Biochemist: The target is the pyridoxamine 5'-phosphate oxidase Alr4036 family FMN-binding domain-containing protein from Phaeodactylibacter: MERFDNPDKFLHDAWHLLIKAAIKRKGDYQKPSVATIDTDGFARQRVIVLREVDLQNRQLTFFTDARSPKVGDLRNHPYLSCLFWDERKKVQIRMNGKTILEQGSESCRQYWDRLPVQGRSSYAALSAPGTPQKTDNVPLPDHWHDEMDLQETAYAFEHFMVIRSQVYRADLLHLHHEGHQRAKFSYQDGAWAGSWVAP

The starting binder is a 117-residue nanobody: EVQLVESGGGLVQPGGSLTLSCAASGFTVSSYVNAWYRQAPGKKRELVAFITRFGQPDYMDSVKGRFTISRDNAKNSVYLQMNSLRAEDTAVYYCAAILLFGEPYSWGQGTLVTVSS

Predicted complex (target, then binder):
């Protein structure tokens, strides 16, 4: 990937890389590492799937099971730190946002209605993520299959949660053989402000 | 009945322009990501341009600056304006609506664009 001409171009292109990743459903940016803070003050991290990017509102959208421990973390400390890395592009994108958790809303139903049965299975488990069990199985109901009637999946909607991250800070790093580039940005008063910084 | 119908293809000289249209029925185009793909003879179908639910367009590098995707919600239609056409743009062009998992929800039948002297 060629070196960026200026910081604003870098930020513009970073947003578009994330938009492409959410739509193509492949490549390294689709599955960022995201961090939350637990009630004891320790960082917790996991990989989750980037579902949608709303550039105009600076929102990253993720789905989760409402029973997941990360939801408790976000209720107590509503901040998400996202790290995206692409090995081929050598571009790291970090985006920090304040979160809104939505469950059972009209917006949640709009996302849910677009999911096929296969995409609903993550929310269909009979026990919460992280619940101890003696087997390695996914605890789905016995009747679950990828071609079942969508109405039979309706109970799983009660576990479906949307995480919206309103991004207020970005930190972009490009590793390049002709010289590395790093830019930092903060969103304040309706505008991004940012500059080159030392890599 | 979900349907996408492409039109506007034809024969054009290098440097010329065409507008492709994609009329949708049975669903609302603005509820999906809308895309144009193309397939040249003997090649795999490739993504040319898309427009998100939020109206954000994007393009493959080889067409950026020459092609423009747009959507008309009142006509439930998607367009591809193709300018400065080159021989390598010769292909069958397909309109698609894309689900959240990147699977095409619906495809059109395709419209042929031939760029030749």
């Amino acid at each position: 990937m060629e070196r960026f001409d200026n910081p604003d171009k870098f930020l513009h292109d970073a947003w578009h890389l994330l938009i492409k990743a959410a739509i193509k459903r492949k490549g390294d940016y689709q599955k960022p590492s995201v961090a939350t803070i637990d009630t004891d003050g320790f960082a917790r991290q996991r990989v989750i799937v980037l579902r949608e990017v709303d550039l105009q509102n600076r929102q990253l959208t993720f789905f989760t099971d409402a029973r997941s421990p990360k939801v408790g973390d976000l209720r107590n400390h509503p901040y998400l730190s996202c790290l995206f890395w692409d090995e081929r592009k050598k571009v790291q994108i970090r985006m920090n946002g304040k979160t809104i958790l939505e469950q059972g809303s009209e917006s949640c139903r709009q996302y849910w209605d677009r999911l096929p049965v296969q995409g609903r299975s993550s929310y269909a488990a009979l026990s919460a993520p992280g619940t101890p069990q003696k087997t390695d199985n996914v605890p789905l109901p016995d009747h679950w299959h990828d071609e079942m009637d969508l109405q039979e999946t309706a109970y799983a909607f009660e576990h479906f949660m949307v995480i919206r991250s309103q991004v207020y800070r970005a930190d972009l790093l490009h590793l390049h053989h002709e010289g590395h580039q790093r830019a930092k940005f903060s969103y304040q008063d309706g505008a991004w402000a940012g500059s080159w910084v030392a890599p | 009945e979900v349907q996408l119908v492409e039109s506007g293809g034809g024969l054009v000289q290098p440097g010329g322009s065409l507008t492709l249209s994609c009329a949708a029925s049975g669903f609302t185009v603005s509820s999906y990501v809308n895309a144009w793909y193309r397939q040249a003879p003997g090649k795999k179908r490739e993504l040319v341009a898309f427009i998100t639910r939020f109206g954000q367009p994007d393009y493959m590098d080889s067409v950026k600056g020459r092609f423009t995707i747009s959507r008309d919600n009142a006509k439930n239609s998607v367009y591809l304006q193709m300018n400065s056409l080159r021989a390598e743009d010769t292909a069958v062009y397909y309109c698609a609506a894309i689900l959240l998992f990147g699977e095409p929800y619906s495809w059109g039948q395709g419209t042929l664009v031939t760029v030749s002297s």

Where do they meet?

Structural biologist: The site includes the target's helical stretch from His16 to Lys24, neighboring Arg25, a strand and loop from Arg51 to Gln56, and a patch around Tyr111 and Arg114. Numbering runs sequentially along each chain, without an antibody scheme. All structures and binding changes here come from a model's prediction of each variant's interface, not from measurement.

Biochemist: Is L100I likely to hurt the interaction?

Structural biologist: No, predicted binding stays about the same. In CDR3, Leu100 rests against target Tyr111 and makes a backbone hydrogen bond to target Arg25. Isoleucine, similarly hydrophobic, keeps the packing but loses the bond, apparently at little cost. The parent sequence, meaning the best design so far, is unchanged.

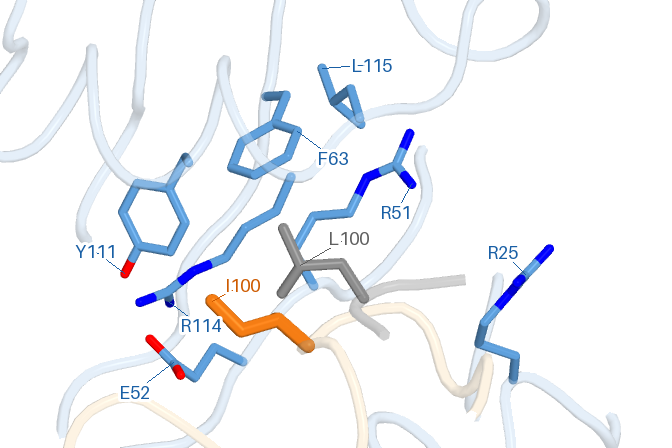
L100I is shown with the old side chain gray, the new one orange, and target residues, including Arg25 and Tyr111, blue. Only one of the repeated predictions is pictured each time, with dashes for its possible hydrogen bonds; the description keeps to bonds found in a majority of the models.

Biochemist: Claim: F54R binds better than the parent sequence. Agree or disagree?

Structural biologist: Disagree; it is predicted to bind far worse. Phe54 in CDR2 lies against target Glu52 and Asp54. Arginine might seem a natural partner for those acids, yet the model cannot place this design reliably. The ring's packing may matter more than complementary charge.

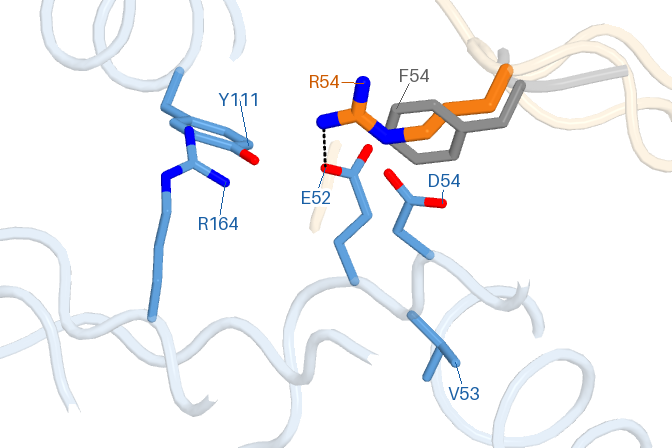
F54R is shown with target residues including Glu52, Val53 and Asp54.

Biochemist: Does S31G+R53Y bind more tightly or more loosely?

Structural biologist: Much more loosely, by prediction. In the parent sequence, CDR1's Ser31 makes a backbone hydrogen bond to target Arg114, and CDR2's Arg53 forms a salt bridge with target Glu52. The variant has no dependable pose. Losing the charge pair could be responsible, but the mutations' effects cannot be separated.

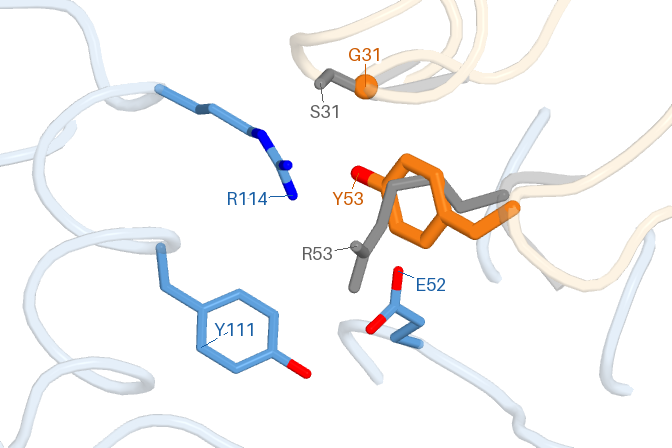
S31G+R53Y is laid onto the parent's pose beside target Glu52, Tyr111 and Arg114.

Biochemist: Would V33W harm binding?

Structural biologist: Yes, the prediction is weaker binding. Val33 in CDR1 touches target Ile23. Tryptophan keeps that contact, reaches target Ile19 and Ala22, and hydrogen-bonds to Glu52. These added contacts don't explain the decline, though such a large ring may be awkward to accommodate.

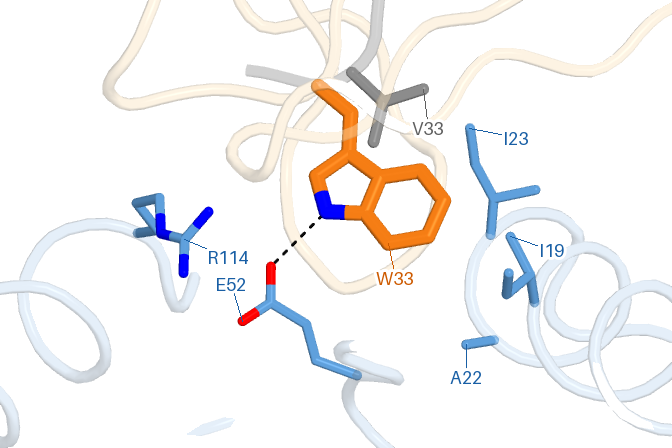
V33W is shown with target Ile19, Ala22, Ile23 and Glu52.

Biochemist: Suppose I say S31K+R53S improves on the parent sequence. Do you agree?

Structural biologist: No, its computed binding is far worse, and no convincing complex emerges. Serine cannot replace binder Arg53's salt bridge to target Glu52, while lysine puts a positive charge where binder Ser31 meets target Arg114. Either change could contribute.

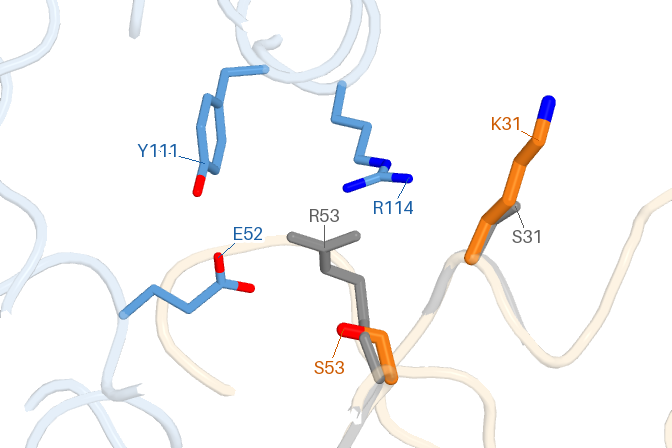
S31K+R53S is laid onto the parent's pose near target Glu52, Tyr111 and Arg114.

Biochemist: Is T52I tighter or looser?

Structural biologist: Far looser in the model. Thr52 in CDR2 only grazes target Ile19 and Ile23. Isoleucine looks compatible with those hydrophobic neighbors, but the binder's placement becomes uncertain. The contacts offer no clear reason; perhaps threonine's size or hydroxyl supports the loop's shape.

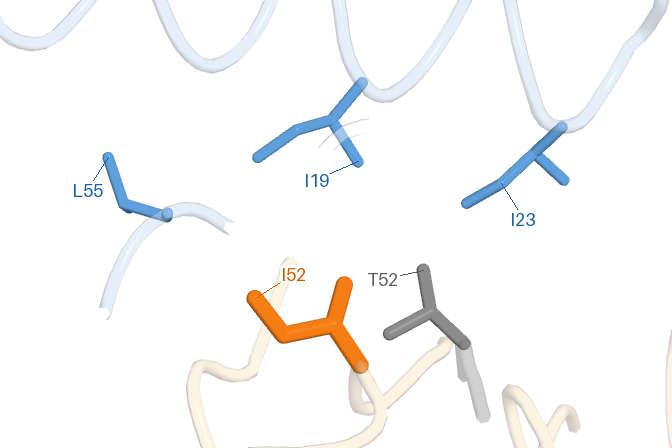
T52I is shown with target Ile19, Ile23 and Leu55.

Biochemist: Is D58Q+F101T likely to weaken the interaction?

Structural biologist: Yes, that is the prediction. In CDR2, replacing Asp58 trades a salt bridge with target Lys20 for hydrogen bonds to His16 and broader packing along that helix. In CDR3, Phe101 lies against target Arg51 and Leu115, whereas the smaller threonine meets Pro116 instead. The cost could come from the lost charge, the lost ring, or both.

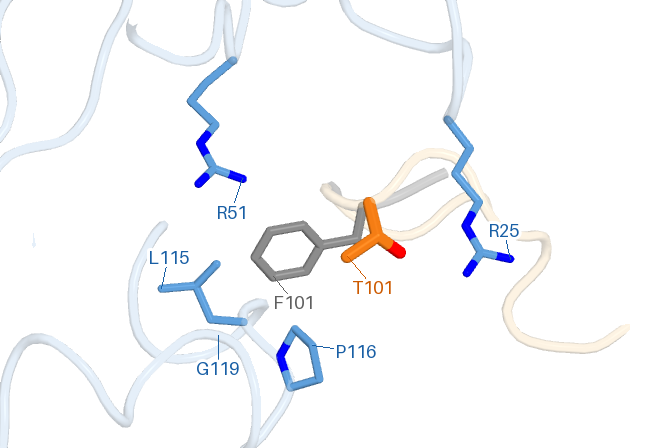
F101T is shown with target residues including Arg51, Leu115 and Pro116.

Biochemist: F54N makes a better binder: agree or disagree?

Structural biologist: Disagree; expected binding is far worse, with no trustworthy pose. A small polar amide probably cannot replace the broad surface that binder Phe54 presents to target Glu52 and Asp54.

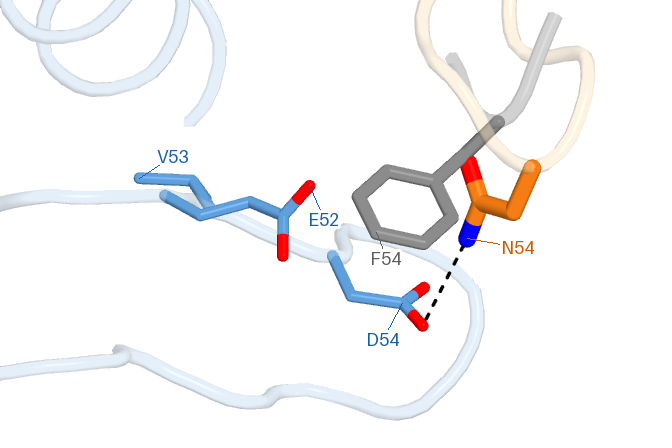
F54N is shown beside target Glu52, Val53 and Asp54.

Biochemist: Does R53Q+F54N tighten or loosen binding?

Structural biologist: It loosens predicted binding greatly. The design removes both the charge that pairs with target Glu52 and the ring that covers the same strand, and the model finds no reliable arrangement. Since F54N alone is already very damaging, this says little about R53Q.

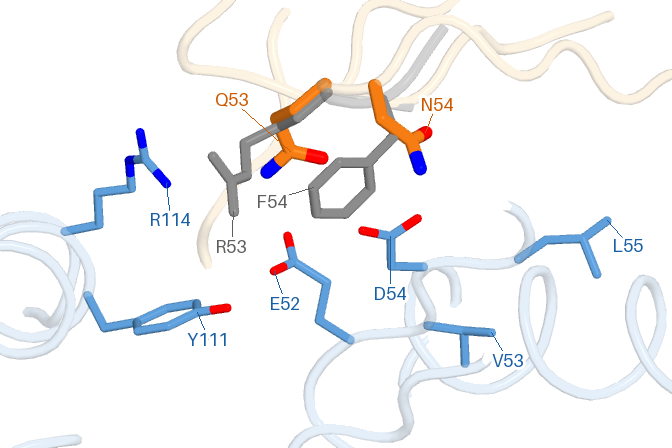
R53Q+F54N is laid onto the parent's pose with target residues including Glu52, Asp54 and Arg114.

Biochemist: Should I expect I98Q to hurt?

Structural biologist: No, modelled binding is about equal. Ile98 in CDR3 has no consistent target contact, and glutamine only brushes target Ile23, which may explain the tolerance. Binder Arg53 gains a hydrogen bond to target Tyr111 without evident benefit. The starting design remains the parent sequence.

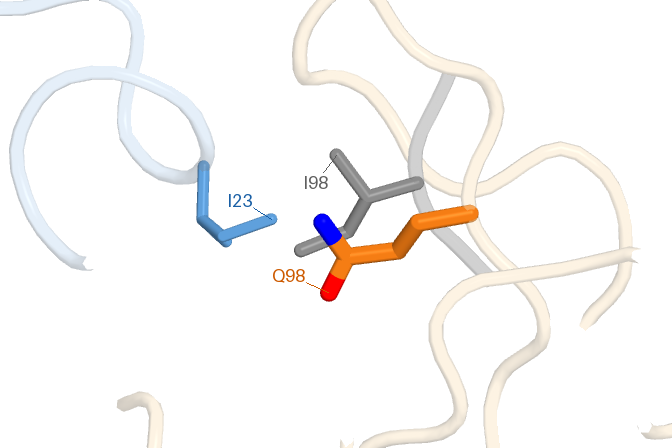
I98Q is shown with target Ile23.

Biochemist: Claim: Q56D+L100Q beats the parent sequence. Do you agree?

Structural biologist: Agreed, it is predicted to bind better, and it becomes the parent sequence. The binder's Gln56, in CDR2, rests against target His16 and Leu55. Aspartate instead hydrogen-bonds to the backbone of Leu55, despite the nearby negative charge of target Asp54. In CDR3, Gln100 gives up leucine's contacts and just skims target Arg114.

Elsewhere, binder Phe54 gains a backbone hydrogen bond to target Gln56, while binder Asp58 and Phe101 settle against target His16 and Tyr111, respectively. The loops may be better seated, but neither mutation can take sole credit.

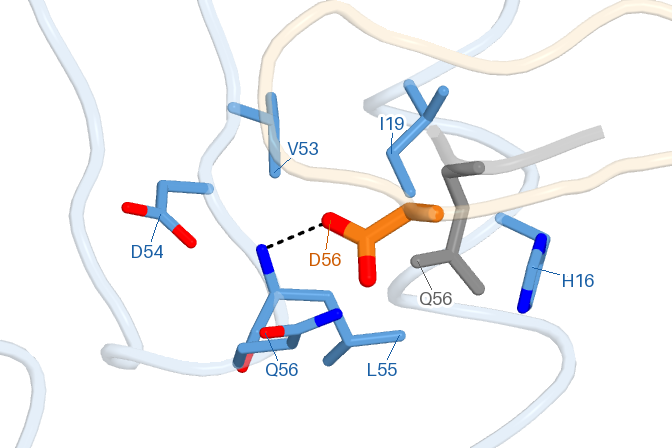
Q56D is shown with target residues including His16, Asp54 and Leu55.

Biochemist: Against that parent sequence, is R53N tighter or looser?

Structural biologist: Much looser, the model predicts, with no dependable pose. Binder Arg53 pairs with target Glu52 and hydrogen-bonds to target Tyr111. Asparagine is shorter and neutral. This single mutation suggests that arginine's reach and charge outweigh any repulsion from nearby target Arg114.

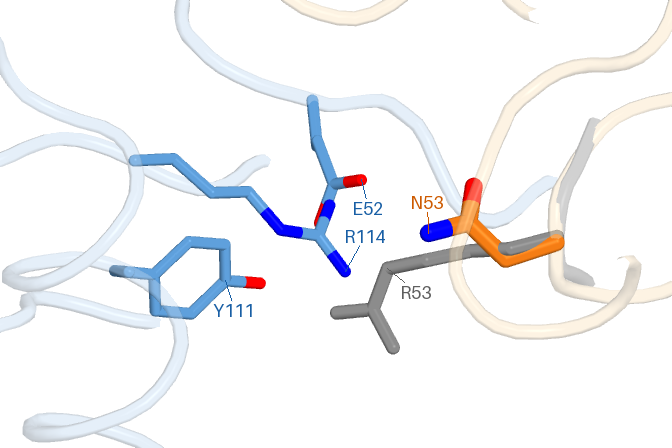
R53N is laid onto the parent's pose beside target Glu52, Tyr111 and Arg114.

Biochemist: Does F54N hurt in this background?

Structural biologist: Yes, computed binding is worse. Binder Phe54 lies along target Glu52, Val53 and Asp54, whereas asparagine hardly reaches target Gln56. The pose shifts: CDR1 loses contacts with target Arg114 and Ile23. New ones, including a backbone hydrogen bond from binder Tyr59 to target Lys20, apparently fail to compensate.

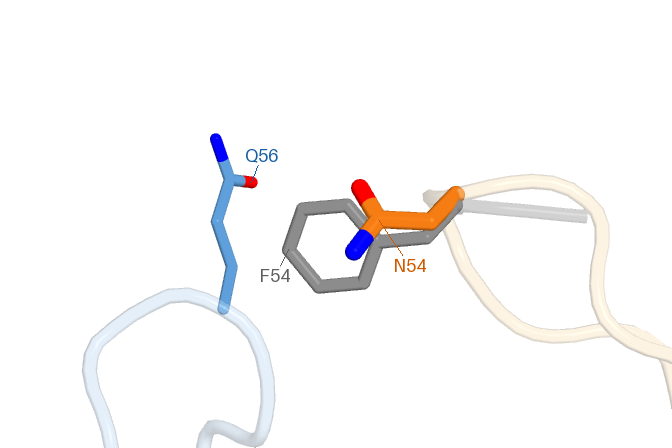
F54N is shown near target Gln56, with the old binder laid onto the new pose.

Biochemist: Would you agree that F50S is a better binder?

Structural biologist: No, it is predicted to be far worse. Phe50 in CDR2 covers target Ile19, Lys20 and Ile23, while serine retains only a glancing contact with Ile23. Binder Tyr32 and Phe101 also lose packing against target Arg114. The ring probably both covers the helix's hydrophobic face and helps position the other loops.

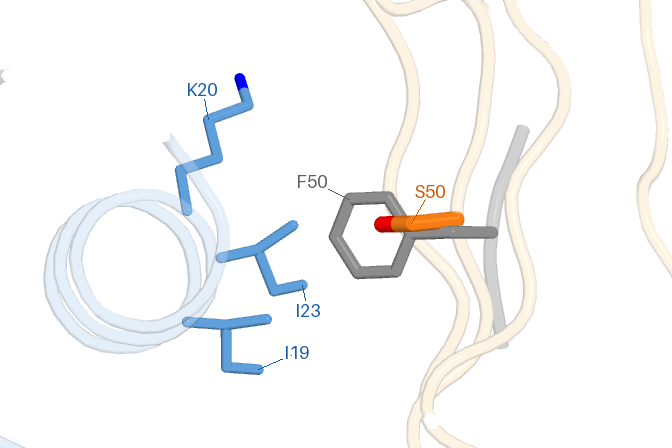
F50S is shown with target Ile19, Lys20 and Ile23.

Biochemist: Does P57I hold the target more tightly or more loosely?

Structural biologist: More tightly, by prediction, so it joins the parent sequence. Proline and isoleucine at this CDR2 position both scarcely touch target His16. The gains lie elsewhere: binder Gly55 makes a backbone hydrogen bond to target Gln56, and binder Asp56 and Gln100 meet target Ile19 and Ala22, respectively. Removing proline's backbone constraint may let the loop fit better.

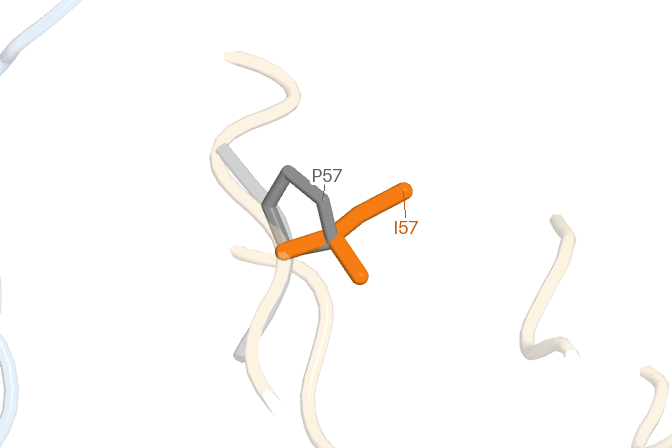
P57I is shown with no target residue close enough to be drawn.

Biochemist: Is F54I likely to impair binding?

Structural biologist: Yes, the predicted loss is large. Isoleucine keeps contact with target Asp54 but loses Glu52, Val53 and the backbone hydrogen bond to target Gln56. Binder Arg53, Gly55 and Asp56 lose contacts too. Hydrophobicity alone seems insufficient here; a branched side chain is a poor match for a flat ring.

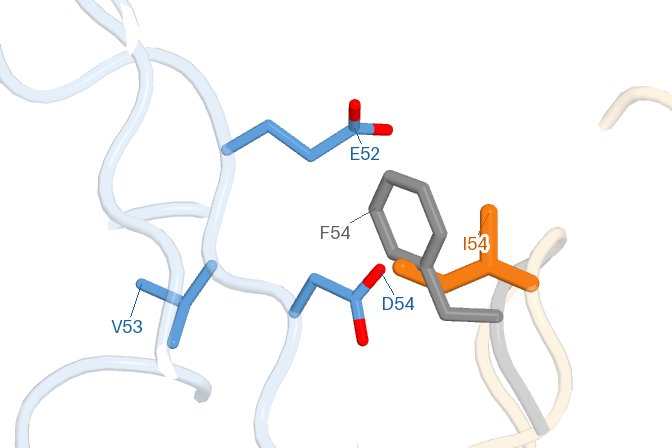
F54I is shown with target Glu52, Val53 and Asp54.

Biochemist: Claim: with P57I in place, F54N improves binding. Agree or disagree?

Structural biologist: Disagree; modelled binding is far worse. Asparagine hydrogen-bonds to target Asp54 and preserves the backbone bond to target Gln56, but loses the ring's packing against Glu52 and Val53. The added polar contact apparently cannot repay that loss.

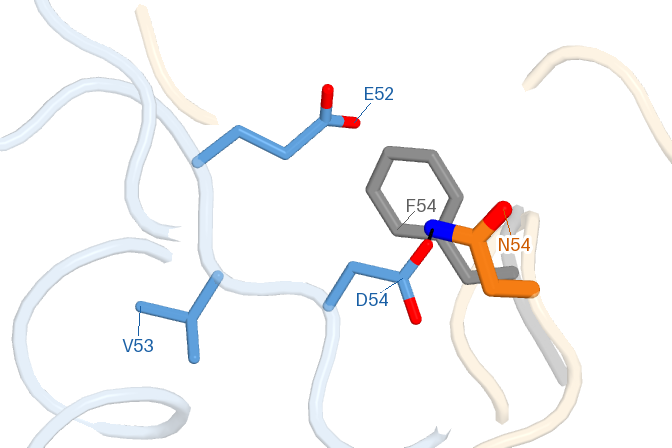
F54N is shown alongside target Glu52, Val53 and Asp54.

Biochemist: Is Y105D tighter or looser than the parent sequence?

Structural biologist: Tighter in the prediction, and it is carried forward. Tyr105 in CDR3 has no persistent target contact, whereas aspartate forms a salt bridge with target Arg25. Binder Leu99 and Phe101 gain backbone hydrogen bonds to target Arg114, although Leu99 and Gln100 give up some packing. The new charge pair plausibly helps anchor CDR3.

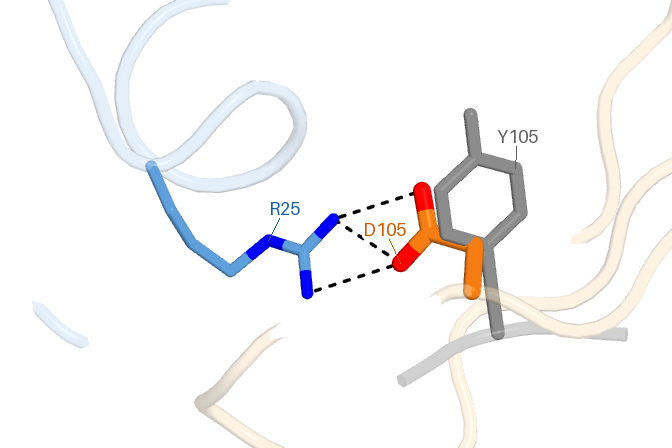
Y105D is shown with target Arg25.

Biochemist: Which design is best overall?

Structural biologist: The one carrying Q56D+P57I+L100Q+Y105D. It has a confidently modelled interface and is predicted to bind far better than the start: EVQLVESGGGLVQPGGSLTLSCAASGFTVSSYVNAWYRQAPGKKRELVAFITRFGDIDYMDSVKGRFTISRDNAKNSVYLQMNSLRAEDTAVYYCAAILQFGEPDSWGQGTLVTVSS

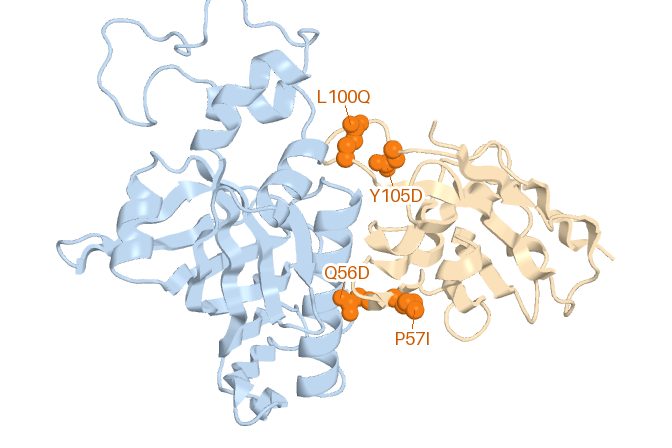
The final complex shows the target in pale blue and the binder in pale orange, with side chains that differ from the start as orange spheres.

Biochemist: What does this target want from a binder?

Structural biologist: The predictions favor a CDR2 with Phe50 against the target's Ile19 and Ile23, a long, positive Arg53 reaching target Glu52 and Tyr111, and the Phe54 ring along the target strand from Glu52 to Asp54. In CDR3, they favor an acid at position 105 facing target Arg25. Binder Phe101 sits among target Arg51, Phe63, Tyr111, Arg114 and Leu115, though no design isolates its contribution. Isoleucine is preferred to proline at binder position 57, and Asp56 and Gln100 are favored as a pair.

On the binder, the predictions argue against shrinking Phe50 or Arg53 to small polar residues, replacing Phe54 with a charged, polar or branched side chain, and adding bulk at Val33 or Thr52. Extra contacts alone do not ensure better predicted binding.